# Sequence swaps in a minibinder against a cyanobacterial pentapeptide repeat protein

A phenylalanine, flanked by a lysine and an arginine, marked the site on this target, a pentapeptide repeat-containing protein from Cyanobacteriota. It lay in a short strand near the C-terminus, with a leucine-rich loop just beyond.

Target sequence: MVLLQTFVNVDFNGKNLSGEDFSGANLSGANLSGADLTGADLSDADLSGANLSGADLSLANLNLANLNRANLSHAELIAADLVGTDLRGADLRKADLKGANLSGADLRGADLTGVKLIQVRLKDADLRGARLDRVKFRNSDLRGVRLLGESTAQT

Starting 93-residue minibinder: QPALPGAELWRVPTTPEEYELFDRASYEGRPEEIPEVRAVAARLFERALRLPPVDVDADIIVLGVFQVGDDIVMIFLEESDRSKDVLVVARLV

Here is the predicted structure of the unmutated complex.
């Protein structure tokens, strides 16, 4: 039933969507800028190309979601679950990822320029081609990450 | 809290010219694509390997990521360090 929901190119700018169940939903191209998605279930959702700039995704479940080329600039992702999430080519500049779990995430070609990675789990994440210039690290798990080598990200 | 739990880190003495090269390149973007920067990164890693590794319990800021032989090497500045004559070098597993 949730898997039949489609919100392609929907305009949810600034909406209060906290705690909502969007698991498996099609939100590709959606405008979620400034939306409150705290604690939302976005697992397995398609958010490819979505505008999440300035959205609050703190404590959201984004496990296995598709965020390919999504705009997450200035988003709050504090303690979000992003395990195995597709973040290829995503814009994460100025996002707050404190305490987020990005284990196994695909970050190829993502822009992390200047991001603070505090208490972040990136175990086994793929960061090939990611922009890491001036990223700050504190207490962040990078075991098993891939950082160099040929990137196949479609950005 | 350690900066990168589990990684091998070194505090490597640098010349002011080496320090400024990395700092400048990190703002201009893609330091790993600049041959002079890659060459200096390799030299810093060679110096690092002759020093005991250290624990770094401070914020570190990426100045570049480099392939040196079979190793992936990151160069950082330590945010609290005002001396501008030491860089943090890391080898990732």
């Amino acid at each position: 039933m949730v898997l039949l929901q489609t919100f392609v190119n929907v305009d949810f700018n600034g909406k209060n969507l906290s705690g909502e169940d969007f698991s498996g939903a099609n939100l590709s191209g959606a405008n979620l800028s400034g939306a409150d998605l705290t604690g939302a279930d976005l697992s397995d959702a398609d958010l490819s190309g979505a505008n999440l700039s300035g959205a609050d995704l703190s404590l959201a479940n984004l496990n296995l979601a598709n965020l390919n080329r999504a705009n997450l600039s200035h988003a709050e992702l504090i303690a979000a679950d992003l395990v195995g999430t597709d973040l290829r080519g995503a814009d994460l500049r100025k996002a707050d990822l404190k305490g987020a779990n990005l284990s196994g995430a695909d970050l190829r070609g993502a822009d992390l320029t200047g991001v603070k990675l505090i208490q972040v789990r990136l175990k086994d994440a793929d960061l090939r081609g990611a922009r890491l210039d001036r990223v700050k690290f504190r207490n962040s798990d990078l075991r098993g990450v891939r950082l160099l080598g040929e990137s196949t990200a479609q950005t | 809290q350690p900066a990168l739990p589990g990684a091998e880190l070194w505090r490597v003495p640098t010349t002011p010219e080496e320090y400024e090269l990395f700092d400048r390149a990190s703002y201009e973007g893609r330091p790993e694509e600049i041959p002079e920067v890659r060459a200096v990164a390799a030299r810093l890693f060679e110096r690092a390997l002759r020093l005991p590794p250290v624990d770094v319990d401070a914020d570190i800021i990426v100045l570049g990521v480099f392939q040196v032989g079979d190793d992936i090497v990151m160069i950082f500045l330590e945010e609290s360090d005002r001396s501008k004559d030491v860089l943090v070098v890391a080898r990732l597993v």

All structures and outcomes here are model predictions, and none has been checked by experiment.

At the start, the binder's second strand paired with the target's strand from Arg134 to Phe137. The binder's first helix held target Arg134 through Asp23, Ser26 and Tyr27, while its Asp57, Asp59 and Glu79 met target Lys136 and Arg138. Each mutant was made from the best design so far, the incumbent, and compared with it. Swaps always refer to binder positions.

## Q1M/I72V

For Q1M/I72V, the model expected binding to rise. At the binder's N-terminus, Met1 did what glutamine had done, lying against target Asn139 and making a backbone hydrogen bond to Arg138. In the third strand, the smaller Val72 kept its contact with target Leu147 but let go of Leu148. These contacts did not explain the gain, and neither swap could be credited alone. Both were carried forward.

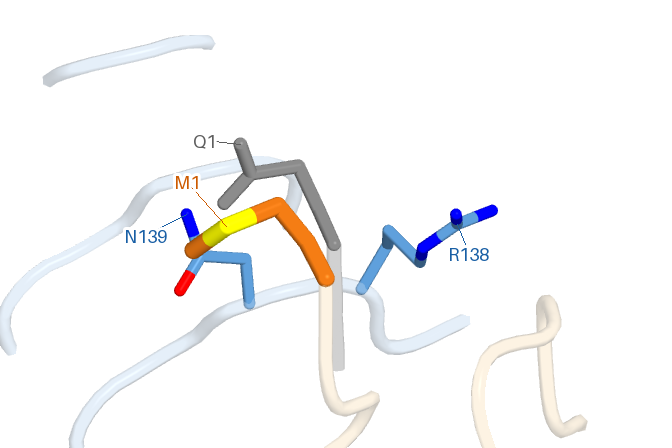
Q1M beside target Arg138 and Asn139, with the old side chain gray, the new one orange and target residues blue. Only one of the repeated predictions is pictured each time, with dashes for its possible hydrogen bonds; the text goes by what most predictions agree on, which may be fewer bonds.

## R30I

After R30I, predicted binding moved neither up nor down. Binder Arg30, in a loop, had sat near the like charge of target Arg131, whereas isoleucine made no steady contact. The binder's N-terminal loop also shifted from target Asn139 toward Ser140, Asp141 and Leu142. Removing an apparent repulsion brought no net benefit, and the incumbent stayed.

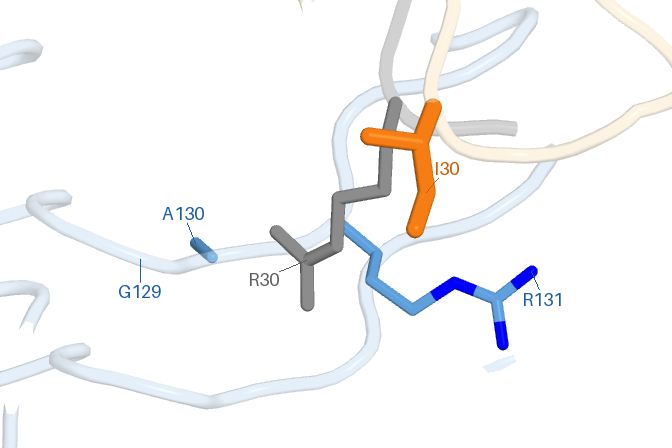
R30I with target Gly129, Ala130 and Arg131.

## V62N

The predicted effect of V62N on binding was an improvement. In the binder's pairing strand, Val62 had rested against target Leu132, Val135 and Phe137. Asparagine gave up that packing, kept the backbone bonds to Arg134 and Val135, and added a hydrogen bond to the backbone of Leu132. Binder Met74 also settled onto Phe137. The amide plausibly satisfied an exposed backbone group while methionine covered the ring. This mutant became the incumbent.

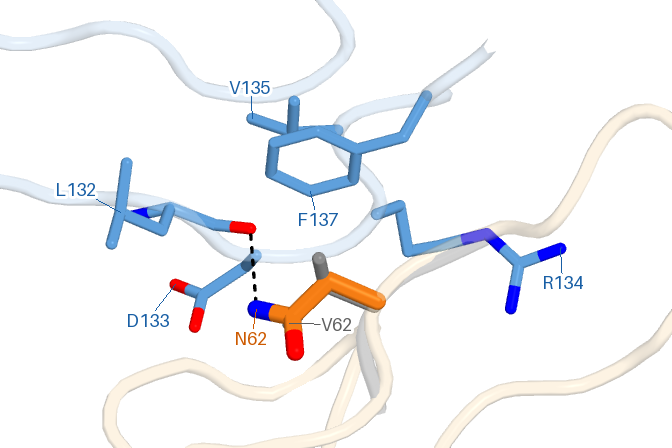
V62N with target Leu132, Asp133, Arg134, Val135 and Phe137.

## F76Y

Modelled binding after F76Y was far worse than the incumbent's. Both rings, projecting from the binder's third strand, lay against target Phe137, and binder Met74 and Leu92 even gained contact with Leu147. The contacts therefore offered no explanation, although burying a hydroxyl without a partner would be costly in such a nonpolar spot. Phe76 was kept.

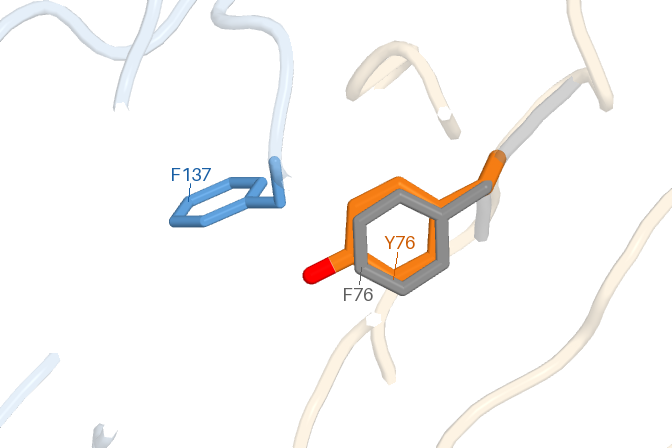
F76Y beside target Phe137.

## I60Y/F66A

With I60Y/F66A, the model expected stronger binding. Both positions lay in the binder's second strand. Tyr60 kept isoleucine's backbone bond to target Phe137, and Ala66, like the phenylalanine before it, only grazed Leu148.

The visible change was in the binder's N-terminal loop, which loosened its hold on target Asn139. Its Leu4 reached Ser140, while Pro5 met Asp141 and bonded to the Leu142 backbone. R30I had produced a similar shift without benefit, so this was at best a partial explanation. The pair joined the incumbent.

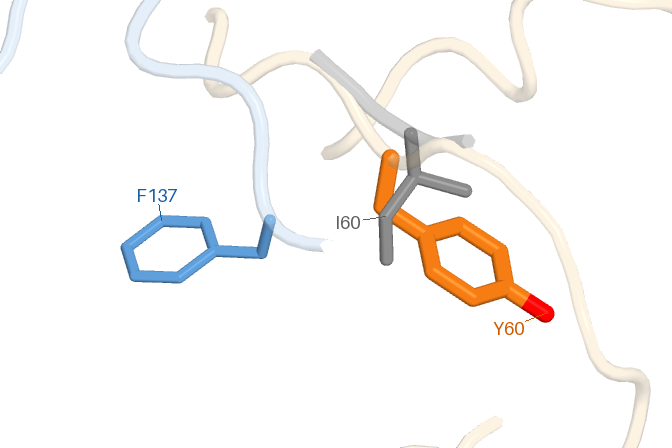
I60Y beside target Phe137.

## G6L

Per the model, binding fell sharply after G6L. Gly6, in the binder's N-terminal loop, had only brushed target Leu142 and Arg143, and leucine found no lasting partner. Neighbouring Pro5 lost its backbone bonds to both residues, and binder Asp57 lost its hydrogen bond to Asn139. Glycine probably allowed a close approach or a backbone conformation that leucine could not. It stayed in place.

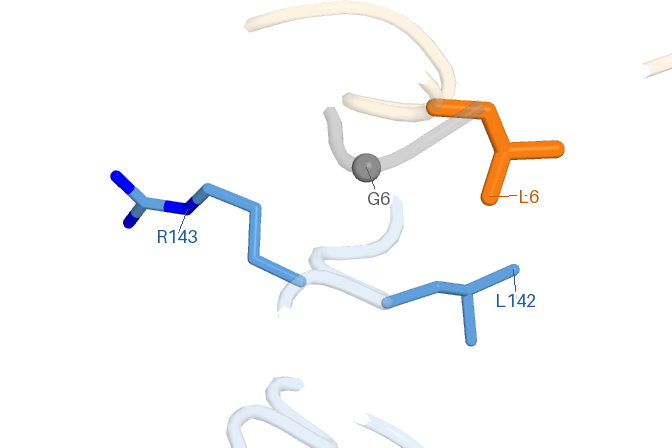
G6L with target Leu142 and Arg143.

## R30G/Y60I

The computed effect of R30G/Y60I on binding was a large reduction. Binder Arg30 had by then been hydrogen-bonding to the backbone of target Gly129, and glycine left only a faint touch on Arg131. Ile60 preserved the backbone bond to Phe137, but the N-terminal loop slid back toward Asn139, giving up the contacts it had recently gained. Either a more flexible loop at 30 or the loss of tyrosine could have been responsible. Neither swap was kept.

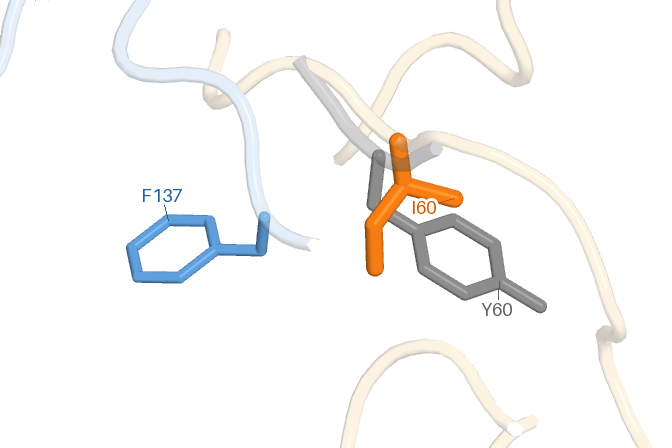
Y60I beside target Phe137.

## V72W

Predicted binding after V72W was worse than the incumbent's. Binder Val72 was now touching both target Leu147 and Leu148, and tryptophan reached the same pair. Elsewhere, binder Ala3 gained a backbone bond to Asn139 and Gly29 lost one to Asp133. The large ring may have crowded a patch that a small aliphatic side chain already covered. Valine remained.

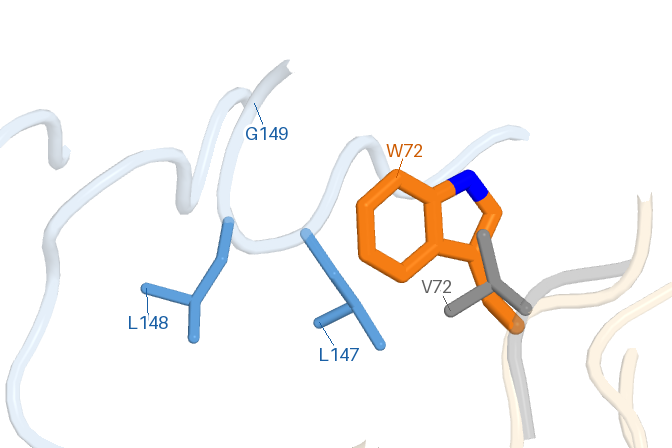
V72W with target Leu147, Leu148 and Gly149.

## A58E/Y60I

For A58E/Y60I, the model expected binding to fall. In the loop before the binder's pairing strand, Glu58 barely reached target Phe137 and Arg138, just like alanine, and formed no salt bridge. Ile60 kept the backbone bond to Phe137, and the N-terminal loop again retreated toward Asn139. Both mutants that restored isoleucine had thus fared worse, suggesting that Tyr60 helped indirectly, though it was never changed alone. The incumbent stood.

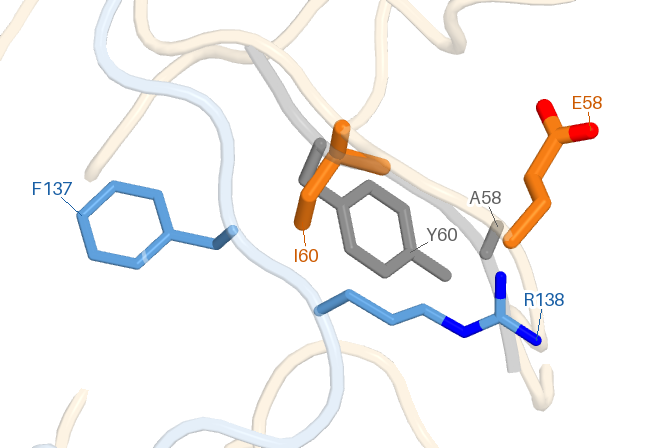
A58E/Y60I with target Phe137 and Arg138.

## E32D/N62S

After E32D/N62S, computed binding moved downward. In a binder loop, Asp32 lay against target Leu148 as glutamate had. Ser62 kept the strand pairing and touched Val135 and Phe137, but lost the hydrogen bond to Leu132, perhaps being too short to reach. Binder Asp57 also lost its bond to Asn139. The cost could not be assigned to one swap, and both were dropped.

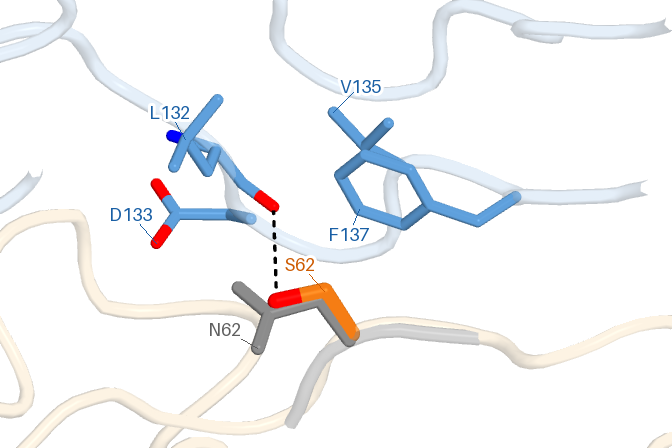
N62S with target Leu132, Asp133, Val135 and Phe137.

## Y27R/N62L

The predicted effect of Y27R/N62L on binding was neutral. On the binder's helix, Arg27 still lay against target Arg134 but exchanged tyrosine's hydrogen bond for a nearby like charge. Leu62 traded asparagine's side-chain hydrogen bond for packing against Leu132 and Phe137, and binder Arg30 gained contacts with Arg131 and Asp133. The new contacts may have offset the losses. Asparagine was evidently not the only workable residue at 62, but the incumbent stayed.

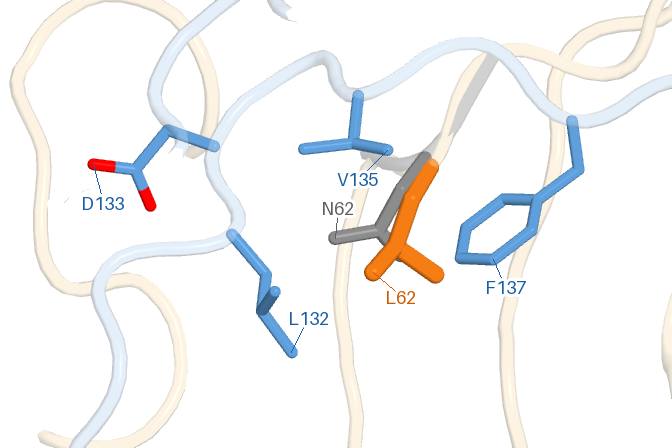
N62L with target Leu132, Asp133, Val135 and Phe137.

## E79L

Modelled binding after E79L was weaker than the incumbent's. Glu79, in a binder loop, had formed a salt bridge with target Lys136, which leucine scarcely touched. Binder Gly29 also lost its bond to Asp133. The simplest reading was that the lysine needed a charged partner here, and glutamate was retained.

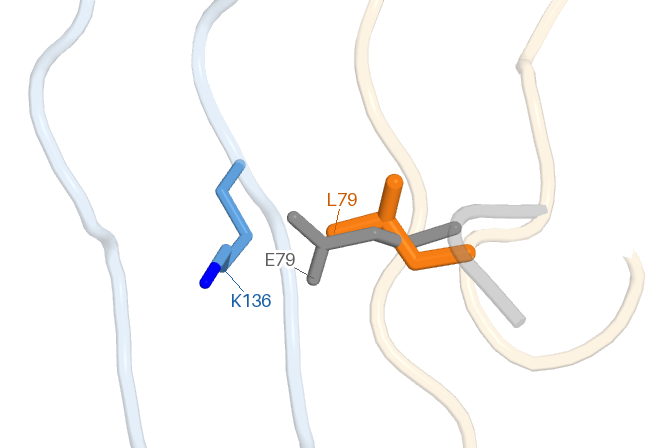
E79L beside target Lys136.

## A3N

For A3N, the model expected binding to hold. Near the binder's N-terminus, Ala3 had made only glancing contact with target Asn139 and Ser140. Asparagine made backbone bonds to both, lay against Asn139 and added a side-chain hydrogen bond to its backbone. However, binder Gly29 lost its bond to Asp133, and Glu32 approached that residue's like charge. The gains and losses may have cancelled, and the swap was not adopted.

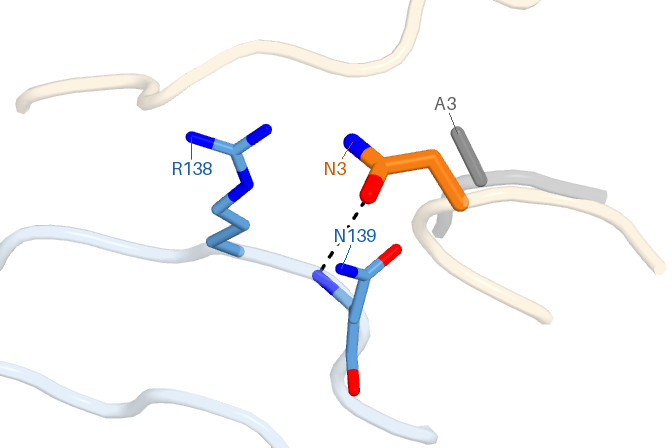
A3N with target Arg138 and Asn139.

## D57V/I61Y

Per the model, binding dropped steeply after D57V/I61Y. Valine in the binder's loop abolished Asp57's salt bridge to target Arg138 and its hydrogen bond to Asn139. In the pairing strand, Ile61 had nestled against Arg134 and Lys136, whereas tyrosine only skimmed Arg134.

The whole pose shifted, breaking the links from binder Tyr27 to Arg134, Gly29 to Asp133 and Glu79 to Lys136. The lost charge, the bulky ring or both could have displaced the binder. The incumbent was unchanged.

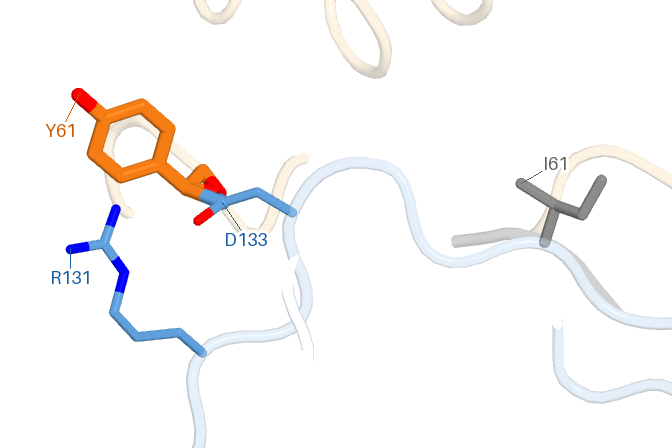
I61Y with target Arg131 and Asp133, the old binder laid onto the new pose.

## E28K/D59W

The computed effect of E28K/D59W on binding was neutral. Binder loop residue 28 hardly touched target Asp133 with either charge. Just before the pairing strand, Asp59 had contacted Lys136 and formed a salt bridge with Arg138. Tryptophan instead spread across target Lys116, Leu117, Ile118, Lys136, Phe137 and Arg138. Broad packing may have compensated for the lost ion pair, but the mutant did not displace the incumbent.

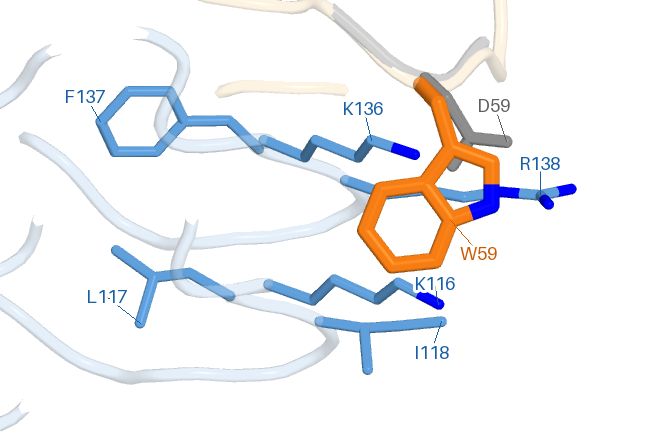
D59W with target Lys116, Leu117, Ile118, Lys136, Phe137 and Arg138.

## The resulting design

The best design carried Q1M/I60Y/V62N/F66A/I72V. It was predicted to bind far better than the start, with a confidently modelled interface.

Final sequence: MPALPGAELWRVPTTPEEYELFDRASYEGRPEEIPEVRAVAARLFERALRLPPVDVDADYINLGVAQVGDDVVMIFLEESDRSKDVLVVARLV

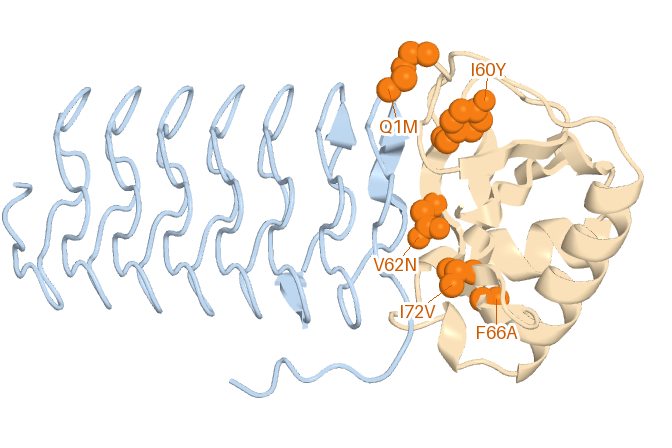
The whole final complex, with the target pale blue, the binder pale orange and side chains that differ from the start as orange spheres.

## What this target wants from a binder

The predictions favored a strand paired with target Arg134 to Phe137, with isoleucine at binder position 61 and, less certainly, tyrosine at 60. At 62, asparagine reaching the Leu132 backbone beat valine, while leucine was tolerated alongside another swap.

They also favored nonpolar cover for target Phe137, from binder Leu4, Met74 and Phe76, and for Leu147 and Leu148, from small aliphatic residues such as Val65 and Val72. The target's basic residues were met by acids: binder Glu79 for Lys136, Asp57 for Arg138, and Asp23, with Ser26 and Tyr27, for Arg134. Only Glu79 among these was tested alone, and nearby Asp59 appeared replaceable. Glycine at 6 seemed to let Pro5 bond to the backbone of target Leu142 and Arg143.

The changes to avoid, by these predictions, were a hydroxyl on the ring at 76, bulk at 6 or 72, loss of the acid at 79, and removal of Asp57 together with a large ring at 61.